Student: How does a minibinder grip a patch of oily side chains bordered by charged ones? The target is the protein SprT from Pseudomonadaceae.

Target sequence: MPDQLNSRVETCYQQAEAFFKRTFKRPVVSFQLRGQKAGVAHLHENLLRFNPQLYKENAEDFLRQTVPHEVAHLIAHQLFGGSIQPHGEEWQLIMRGVYELPPNRCHTYAVKRRSVIRYIYRCPCPDSDFPFTAQRHGMVRKGRRYLCRRCREPLVFSGETRTE

Starting binder: MKVYRFTAYFEYKGIEVRMVLELDENGRLLSPVSVETEDDEEMDKVIDKQALKFLVAAKQMDGPEKEIEDKDLGIKMVILRKEVKKR

Modelled complex:
């Protein structure tokens, strides 16, 4: 469990409490989140879910930006209830005022590109080189055929792969 | 380290509100926001939102006074900035 992430959640709460001079209920924190989202705030459950893979890949930025972004949703809900817009003025004021961060509504966090394998396909054309994704390679193995746009012959797996 | 005290005043539906906070010279919060007003249940959320606007404005102030407006609620807030003794 990333203790630094839990500590950051706590400091975000302490910042809000230092400003408002009142207590805010602490959330349950979960690391059961996959895919492209860095975090999700569940307002009625007072629950934060964070993506552990994206955290490992982006730890400093995650602690700086992602955690306050999600905590601010829970703080805004406790202050103003469920009638506010999620990234509306209330959330933005908390981000700018309490956390001193720009209130970017939807921000695609940089995700380190993983190395990918390309499956090299060829046709009779000279110097042909058609790097297929694993998905397209799989479709060929299932019977799909792709034709060269120039010579109109089927593209055939060369047996070579290339890491990109 | 220098300390700056900010005092904000506004009125909403006939109720006057006074707020105070303190920042250091780098804009870091040194005190909770203090609020002085009449006890009114409907004012709590209004005051909390205005307190956040106050904090944001105070962090950006260069001069001794500023006015900000909440057009949705028809609130005009006057903010005064004063340097105070170091603590």
């Amino acid at each position: 469990m990333p203790d630094q992430l839990n500590s950051r959640v706590e400091t975000c709460y302490q910042q809000a409490e230092a400003f408002f001079k009142r207590t805010f209920k602490r959330p349950v924190v979960s690391f059961q989140l996959r895919g492209q989202k860095a975090g999700v705030a569940h307002l009625h459950e007072n629950l934060l879910r964070f993506n552990p893979q994206l955290y490992k890949e982006n730890a400093e930025d995650f602690l700086r930006q992602t955690v306050p972004h999600e905590v601010a949703h829970l703080i805004a809900h406790q202050l103003f209830g469920g009638s506010i817009q999620p990234h509306g003025e209330e959330w933005q004021l908390i981000m700018r005022g309490v956390y001193e961060l720009p209130p970017n509504r939807c921000h695609t966090y940089a995700v380190k590109r993983r190395s990918v394998i390309r499956y090299i396909y060829r046709c009779p054309c000279p110097d042909s080189d058609f790097p297929f994704t694993a998905q397209r390679h799989g479709m060929v193995r299932k019977g799909r055929r792709y034709l060269c746009r120039r010579c109109r012959e089927p593209l055939v797996f060369s047996g070579e792969t290339r890491t990109e | 380290m220098k300390v700056y005290r900010f005092t904000a005043y506004f009125e909403y539906k006939g109720i006057e509100v006074r707020m105070v906070l303190e920042l250091d010279e780098n804009g870091r919060l040194l005190s909770p926001v203090s609020v002085e007003t009449e006890d009114d249940e409907e004012m709590d959320k209004v005051i909390d939102k205005q307190a956040l606007k106050f904090l944001v404005a105070a962090k950006q102030m260069d001069g001794p006074e500023k006015e900000i407006e909440d057009k949705d609620l028809g609130i005009k807030m006057v903010i005064l900035r004063k340097e105070v003794k170091k603590r």

Tutor: It has to cover the hydrophobic surface while accommodating the charges around it. Here the binder's first helix lies against the target's Phe19, Phe20, Phe80 and Leu93, with Arg22, Glu89, Glu90 and Glu100 at the rim. All structures and outcomes we discuss come from computation, not from experiment.

Student: Take the binder mutation Val84Ile. Val84 is in a loop, with no steady target contact.

Tutor: Predicted binding is essentially unchanged, so the starting design remains the parent, the one to beat. Ile84 makes no steady contact either, although the binder's Asp70 now lies near the like-charged target Glu89.

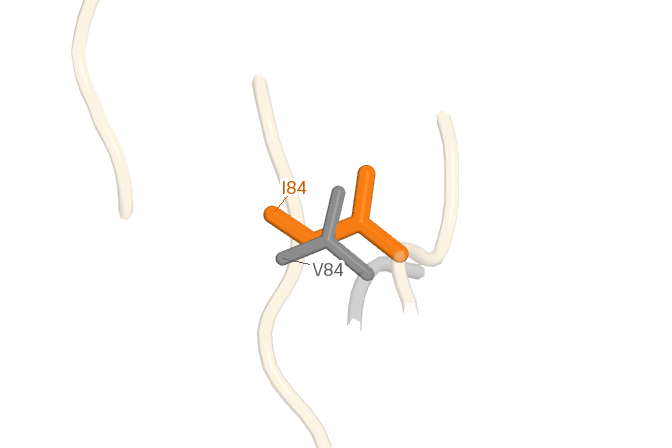
Val84Ile, with no target residue close enough to draw; close-ups show old side chains in gray, new ones in orange and target residues in blue. In every panel, a dashed line is a polar contact in that particular model; some don't hold up in repeat predictions, and the text doesn't count them.

Student: What about Glu42Ser, at a position in the first helix that has no lasting contact with SprT?

Tutor: This mutant ranks better and becomes the parent. Ser42 is also out of contact. Shedding a negative charge might help near an acidic rim, but the contacts offer no explanation.

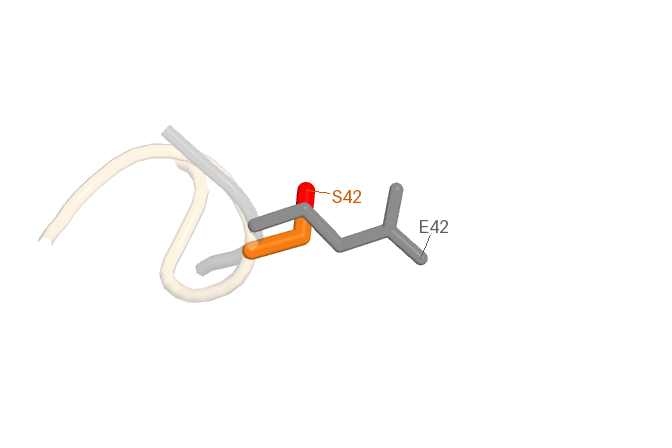
Glu42Ser, with no target residue in drawing range.

Student: Asp40Asn removes a charge from a loop residue that also stays clear of the target.

Tutor: It ranks about level with the parent and is dropped. The amide, like the acid, finds no steady partner on SprT.

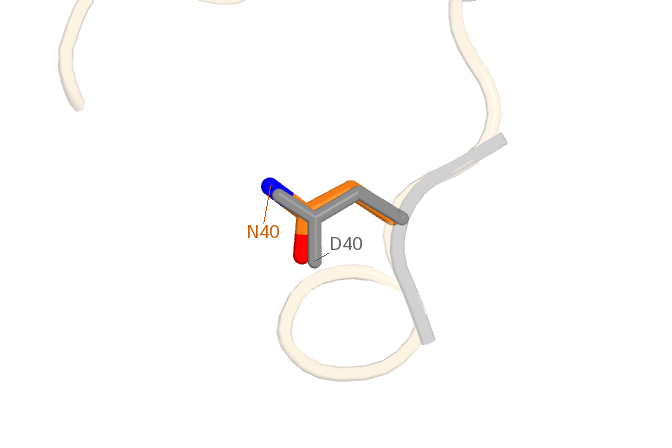
Asp40Asn, with no target residue nearby.

Student: Suppose Lys53Ser and Leu55Trp come together in the helix. Lys53 forms a salt bridge with the target's Glu89 and rests against Leu93, while Leu55 touches Phe19, Gly97 and Val98.

Tutor: The pair scores far below the parent and is discarded. The binder sits differently, with Ser53 grazing Phe19 and Trp55 against the target's Phe80, Glu90 and Leu93. Serine cannot replace the salt bridge, and tryptophan may be too bulky for leucine's place, but we cannot separate their effects.

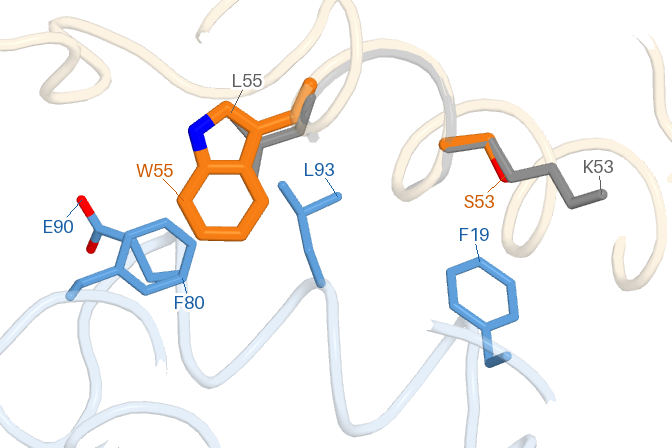
Lys53Ser and Leu55Trp with target Phe19, Phe80, Glu90 and Leu93, the old binder overlaid on the new pose.

Student: And Val84Ile at that same noncontacting loop position, now alongside Ser42?

Tutor: Again the ranking hardly moves, and the parent stays. The extra carbon brings no steady contact.

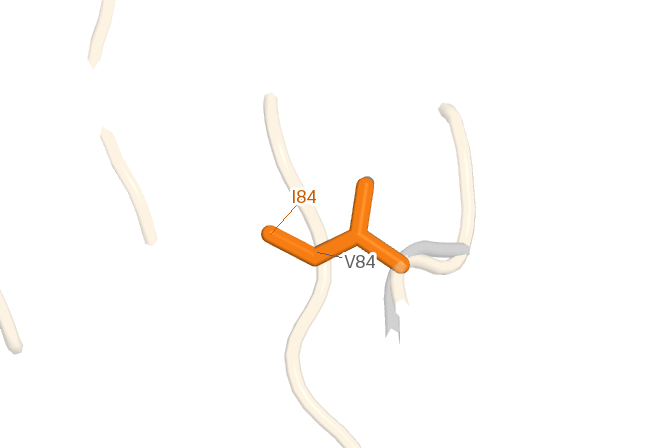
Val84Ile, without any target residue in range.

Student: Leu29Pro changes a loop residue that leans on the target's Phe19.

Tutor: That is predicted to weaken binding, so Leu29 stays. The pose shifts, putting Pro29 against the target's Glu89 and Glu90. Proline has less reach and constrains the backbone, which probably costs the loop its hold on the aromatic ring.

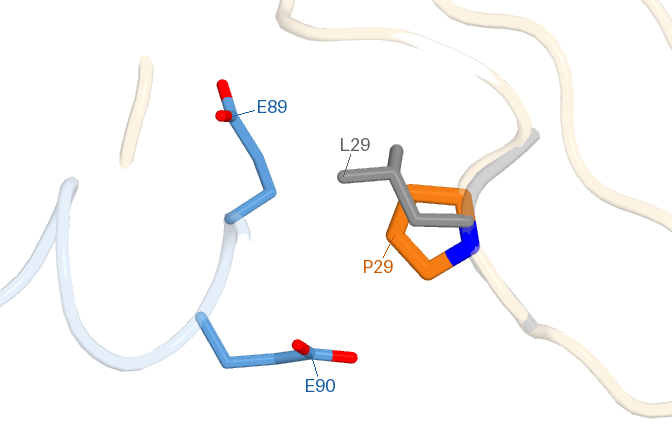
Leu29Pro with target Glu89 and Glu90, the old binder overlaid on the new pose.

Student: In the same loop, Ser31 only brushes the target's Ala18. What does Ser31Met do?

Tutor: It scores about the same and is not kept. Methionine also just skims Ala18, so the longer side chain apparently finds nothing more to cover.

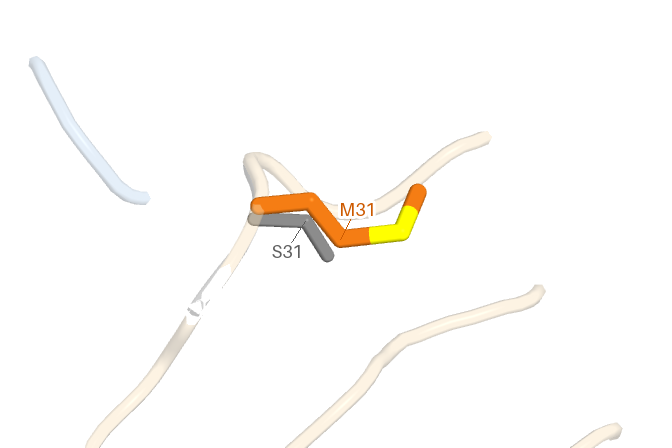
Ser31Met, with no target residue close enough to show.

Student: How about Pro32Ser with Val84Ile? Loop residue Pro32 lies against the target's Lys21, and Val84 has no steady partner.

Tutor: This mutant outperforms the parent in silico, and both mutations are carried forward. Ser32 still touches Lys21, and Ile84 remains out of contact. Val84Ile alone made no difference, which points toward the serine, though it is never tested alone. A more flexible loop might settle better where the binder's Val33 makes a backbone hydrogen bond with the target's Phe19.

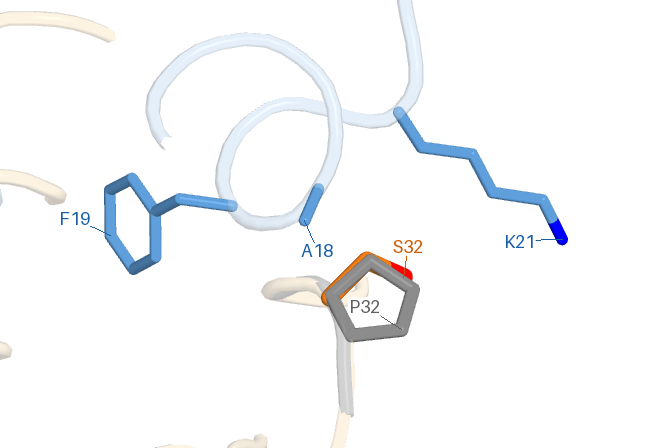
Pro32Ser with target Ala18, Phe19 and Lys21, the old binder overlaid on the new pose.

Student: In the helix, Lys45 touches the target's Phe80 and hydrogen bonds to its backbone. What happens with Lys45Tyr?

Tutor: It ranks worse, and the lysine is retained. Tyr45 lies against the target's Leu79 and Phe80, but the hydrogen bond is gone. The ring's packing seems not to repay that loss.

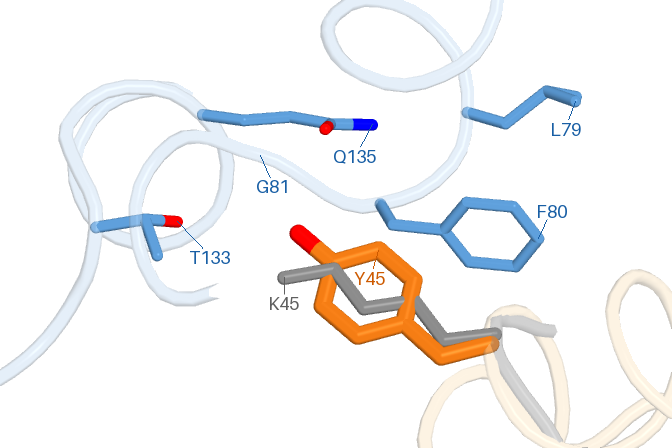
Lys45Tyr with target Leu79, Phe80, Gly81, Thr133 and Gln135.

Student: Leu52, also in the helix, nestles among the target's Phe19, Phe20, Phe80, Leu93 and Ile94. How does Leu52Phe fare?

Tutor: Predicted binding is sharply reduced, and the parent stands. The mutant has no reliable placement on the target, so we cannot assign new contacts. Leucine probably fills this hollow already, leaving no room for a larger, rigid ring.

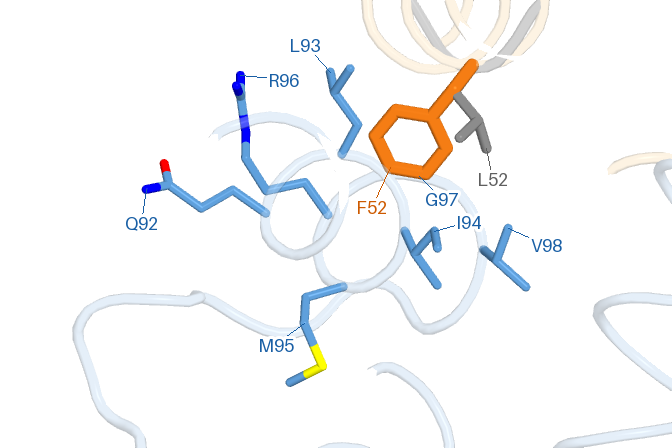
Leu52Phe overlaid on the earlier design's pose, with target Gln92, Leu93, Ile94, Met95, Arg96, Gly97 and Val98.

Student: Ser42Lys puts a positive charge where the helix has no steady contact.

Tutor: The mutant ranks alongside the parent, so Ser42 stays. Lys42 gains no lasting partner, though the binder's Lys59 now touches the target's Gly97. With serine and lysine comparable, the earlier gain may reflect losing glutamate more than acquiring serine.

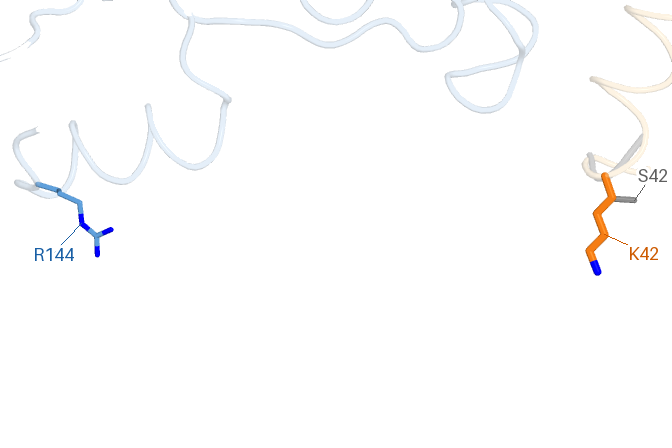
Ser42Lys with target Arg144.

Student: What of Asp40Asn in the current parent? That loop aspartate still has no steady contact.

Tutor: This time it scores above the parent and is adopted. Asn40 is no more engaged with the target. The same mutation was neutral before Ser32 and Ile84 arrived, so the gain may depend on that background or reflect variability in the predictions.

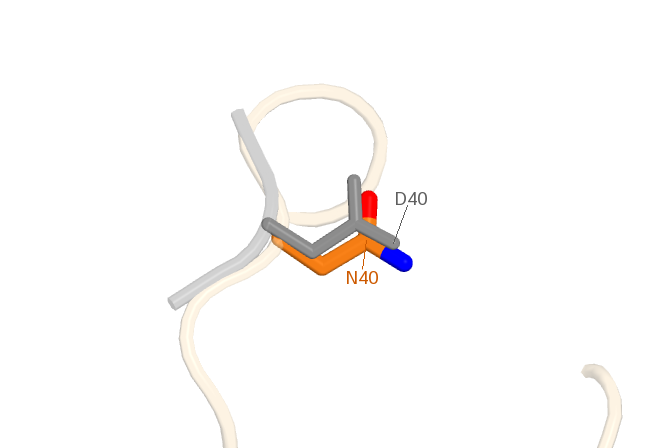
Asp40Asn, with no target residue near enough to appear.

Student: Glu16Pro alters the binder's second strand, at a position without steady target contact.

Tutor: Predicted binding is improved, making this the new parent. Pro16 doesn't engage SprT either, so contacts cannot account for it. Losing another negative charge or stiffening the backbone could contribute, although proline often disrupts strands.

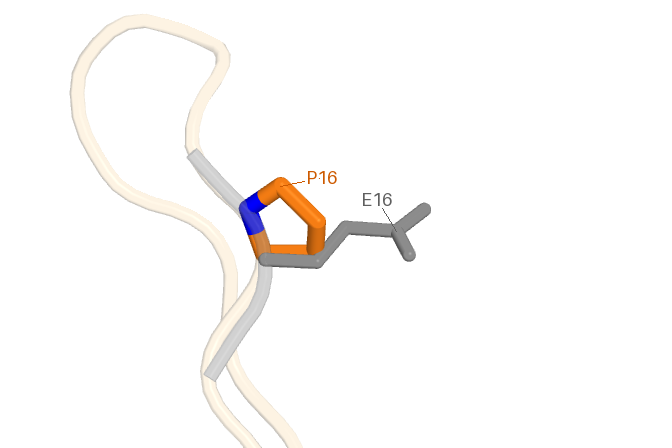
Glu16Pro, with no target residue within range.

Student: And Lys53Pro, replacing the helix lysine that pairs with the target's Glu89 and touches Leu93?

Tutor: It underperforms heavily in silico and is rejected. The binder adopts another pose, with Pro53 against the target's Phe19. Proline removes the salt bridge and lacks the backbone NH that a helix needs, and either could be responsible.

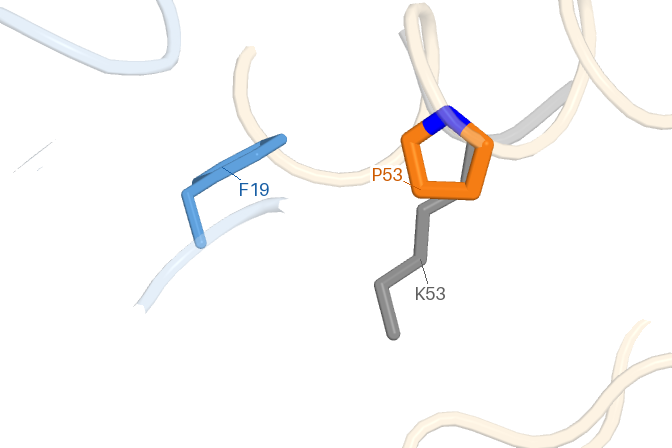
Lys53Pro with target Phe19, the old binder overlaid on the new pose.

Student: Lys45His changes the residue that touches the target's Phe80 and hydrogen bonds to its backbone.

Tutor: That ranks worse, so Lys45 remains. His45 still touches Phe80 but bonds to the backbone of the target's Leu79 instead. Both histidine and tyrosine give up the bond to Phe80, suggesting that lysine's flexible reach and charged tip suit this spot.

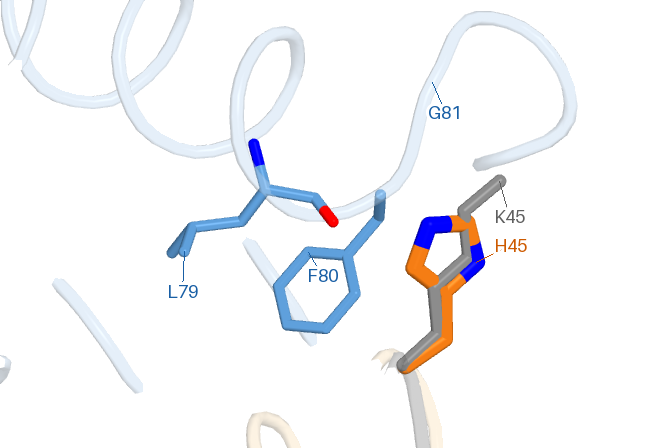
Lys45His with target Leu79, Phe80 and Gly81.

Student: Which design is best overall?

Tutor: The one carrying Glu16Pro, Pro32Ser, Asp40Asn, Glu42Ser and Val84Ile. It ranks far better than the start, and its interface is confidently predicted.

Final binder: MKVYRFTAYFEYKGIPVRMVLELDENGRLLSSVSVETEDNESMDKVIDKQALKFLVAAKQMDGPEKEIEDKDLGIKMVILRKEIKKR

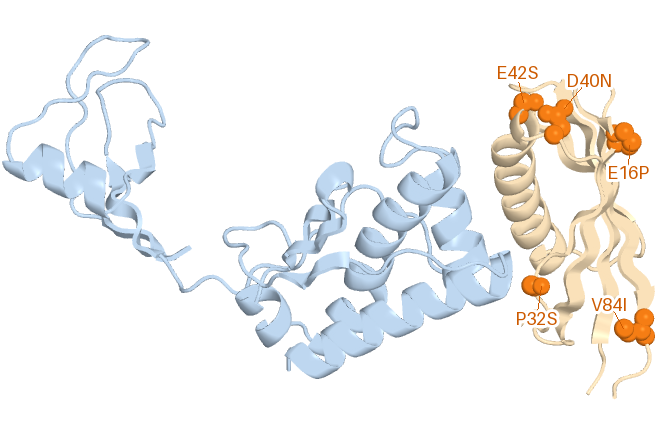
The final complex, with the target in pale blue, the binder in pale orange and side chains that differ from the start as orange spheres.

Student: So what does this target want from a binder?

Tutor: The predictions favor an aliphatic center, with the binder's Leu52 in the hydrophobic hollow and Leu29, Val33, Ala51 and Leu55 covering the target's Phe19. Around it they favor Lys45 bonding to the backbone of the target's Phe80, and complementary charges: binder Lys49 with target Glu89 and Glu90, Lys53 with Glu89, Lys59 with Glu100, and Asp48 with Arg22. Several of these residues are never mutated, so their case rests on modelled contacts alone.

The gains come from the periphery, including serine at 32 in a double mutant and the replacement of noncontacting acidic residues, for reasons that remain uncertain. The predictions argue against rings at 45, phenylalanine at 52, proline at 29 or 53, and serine at 53 combined with tryptophan at 55.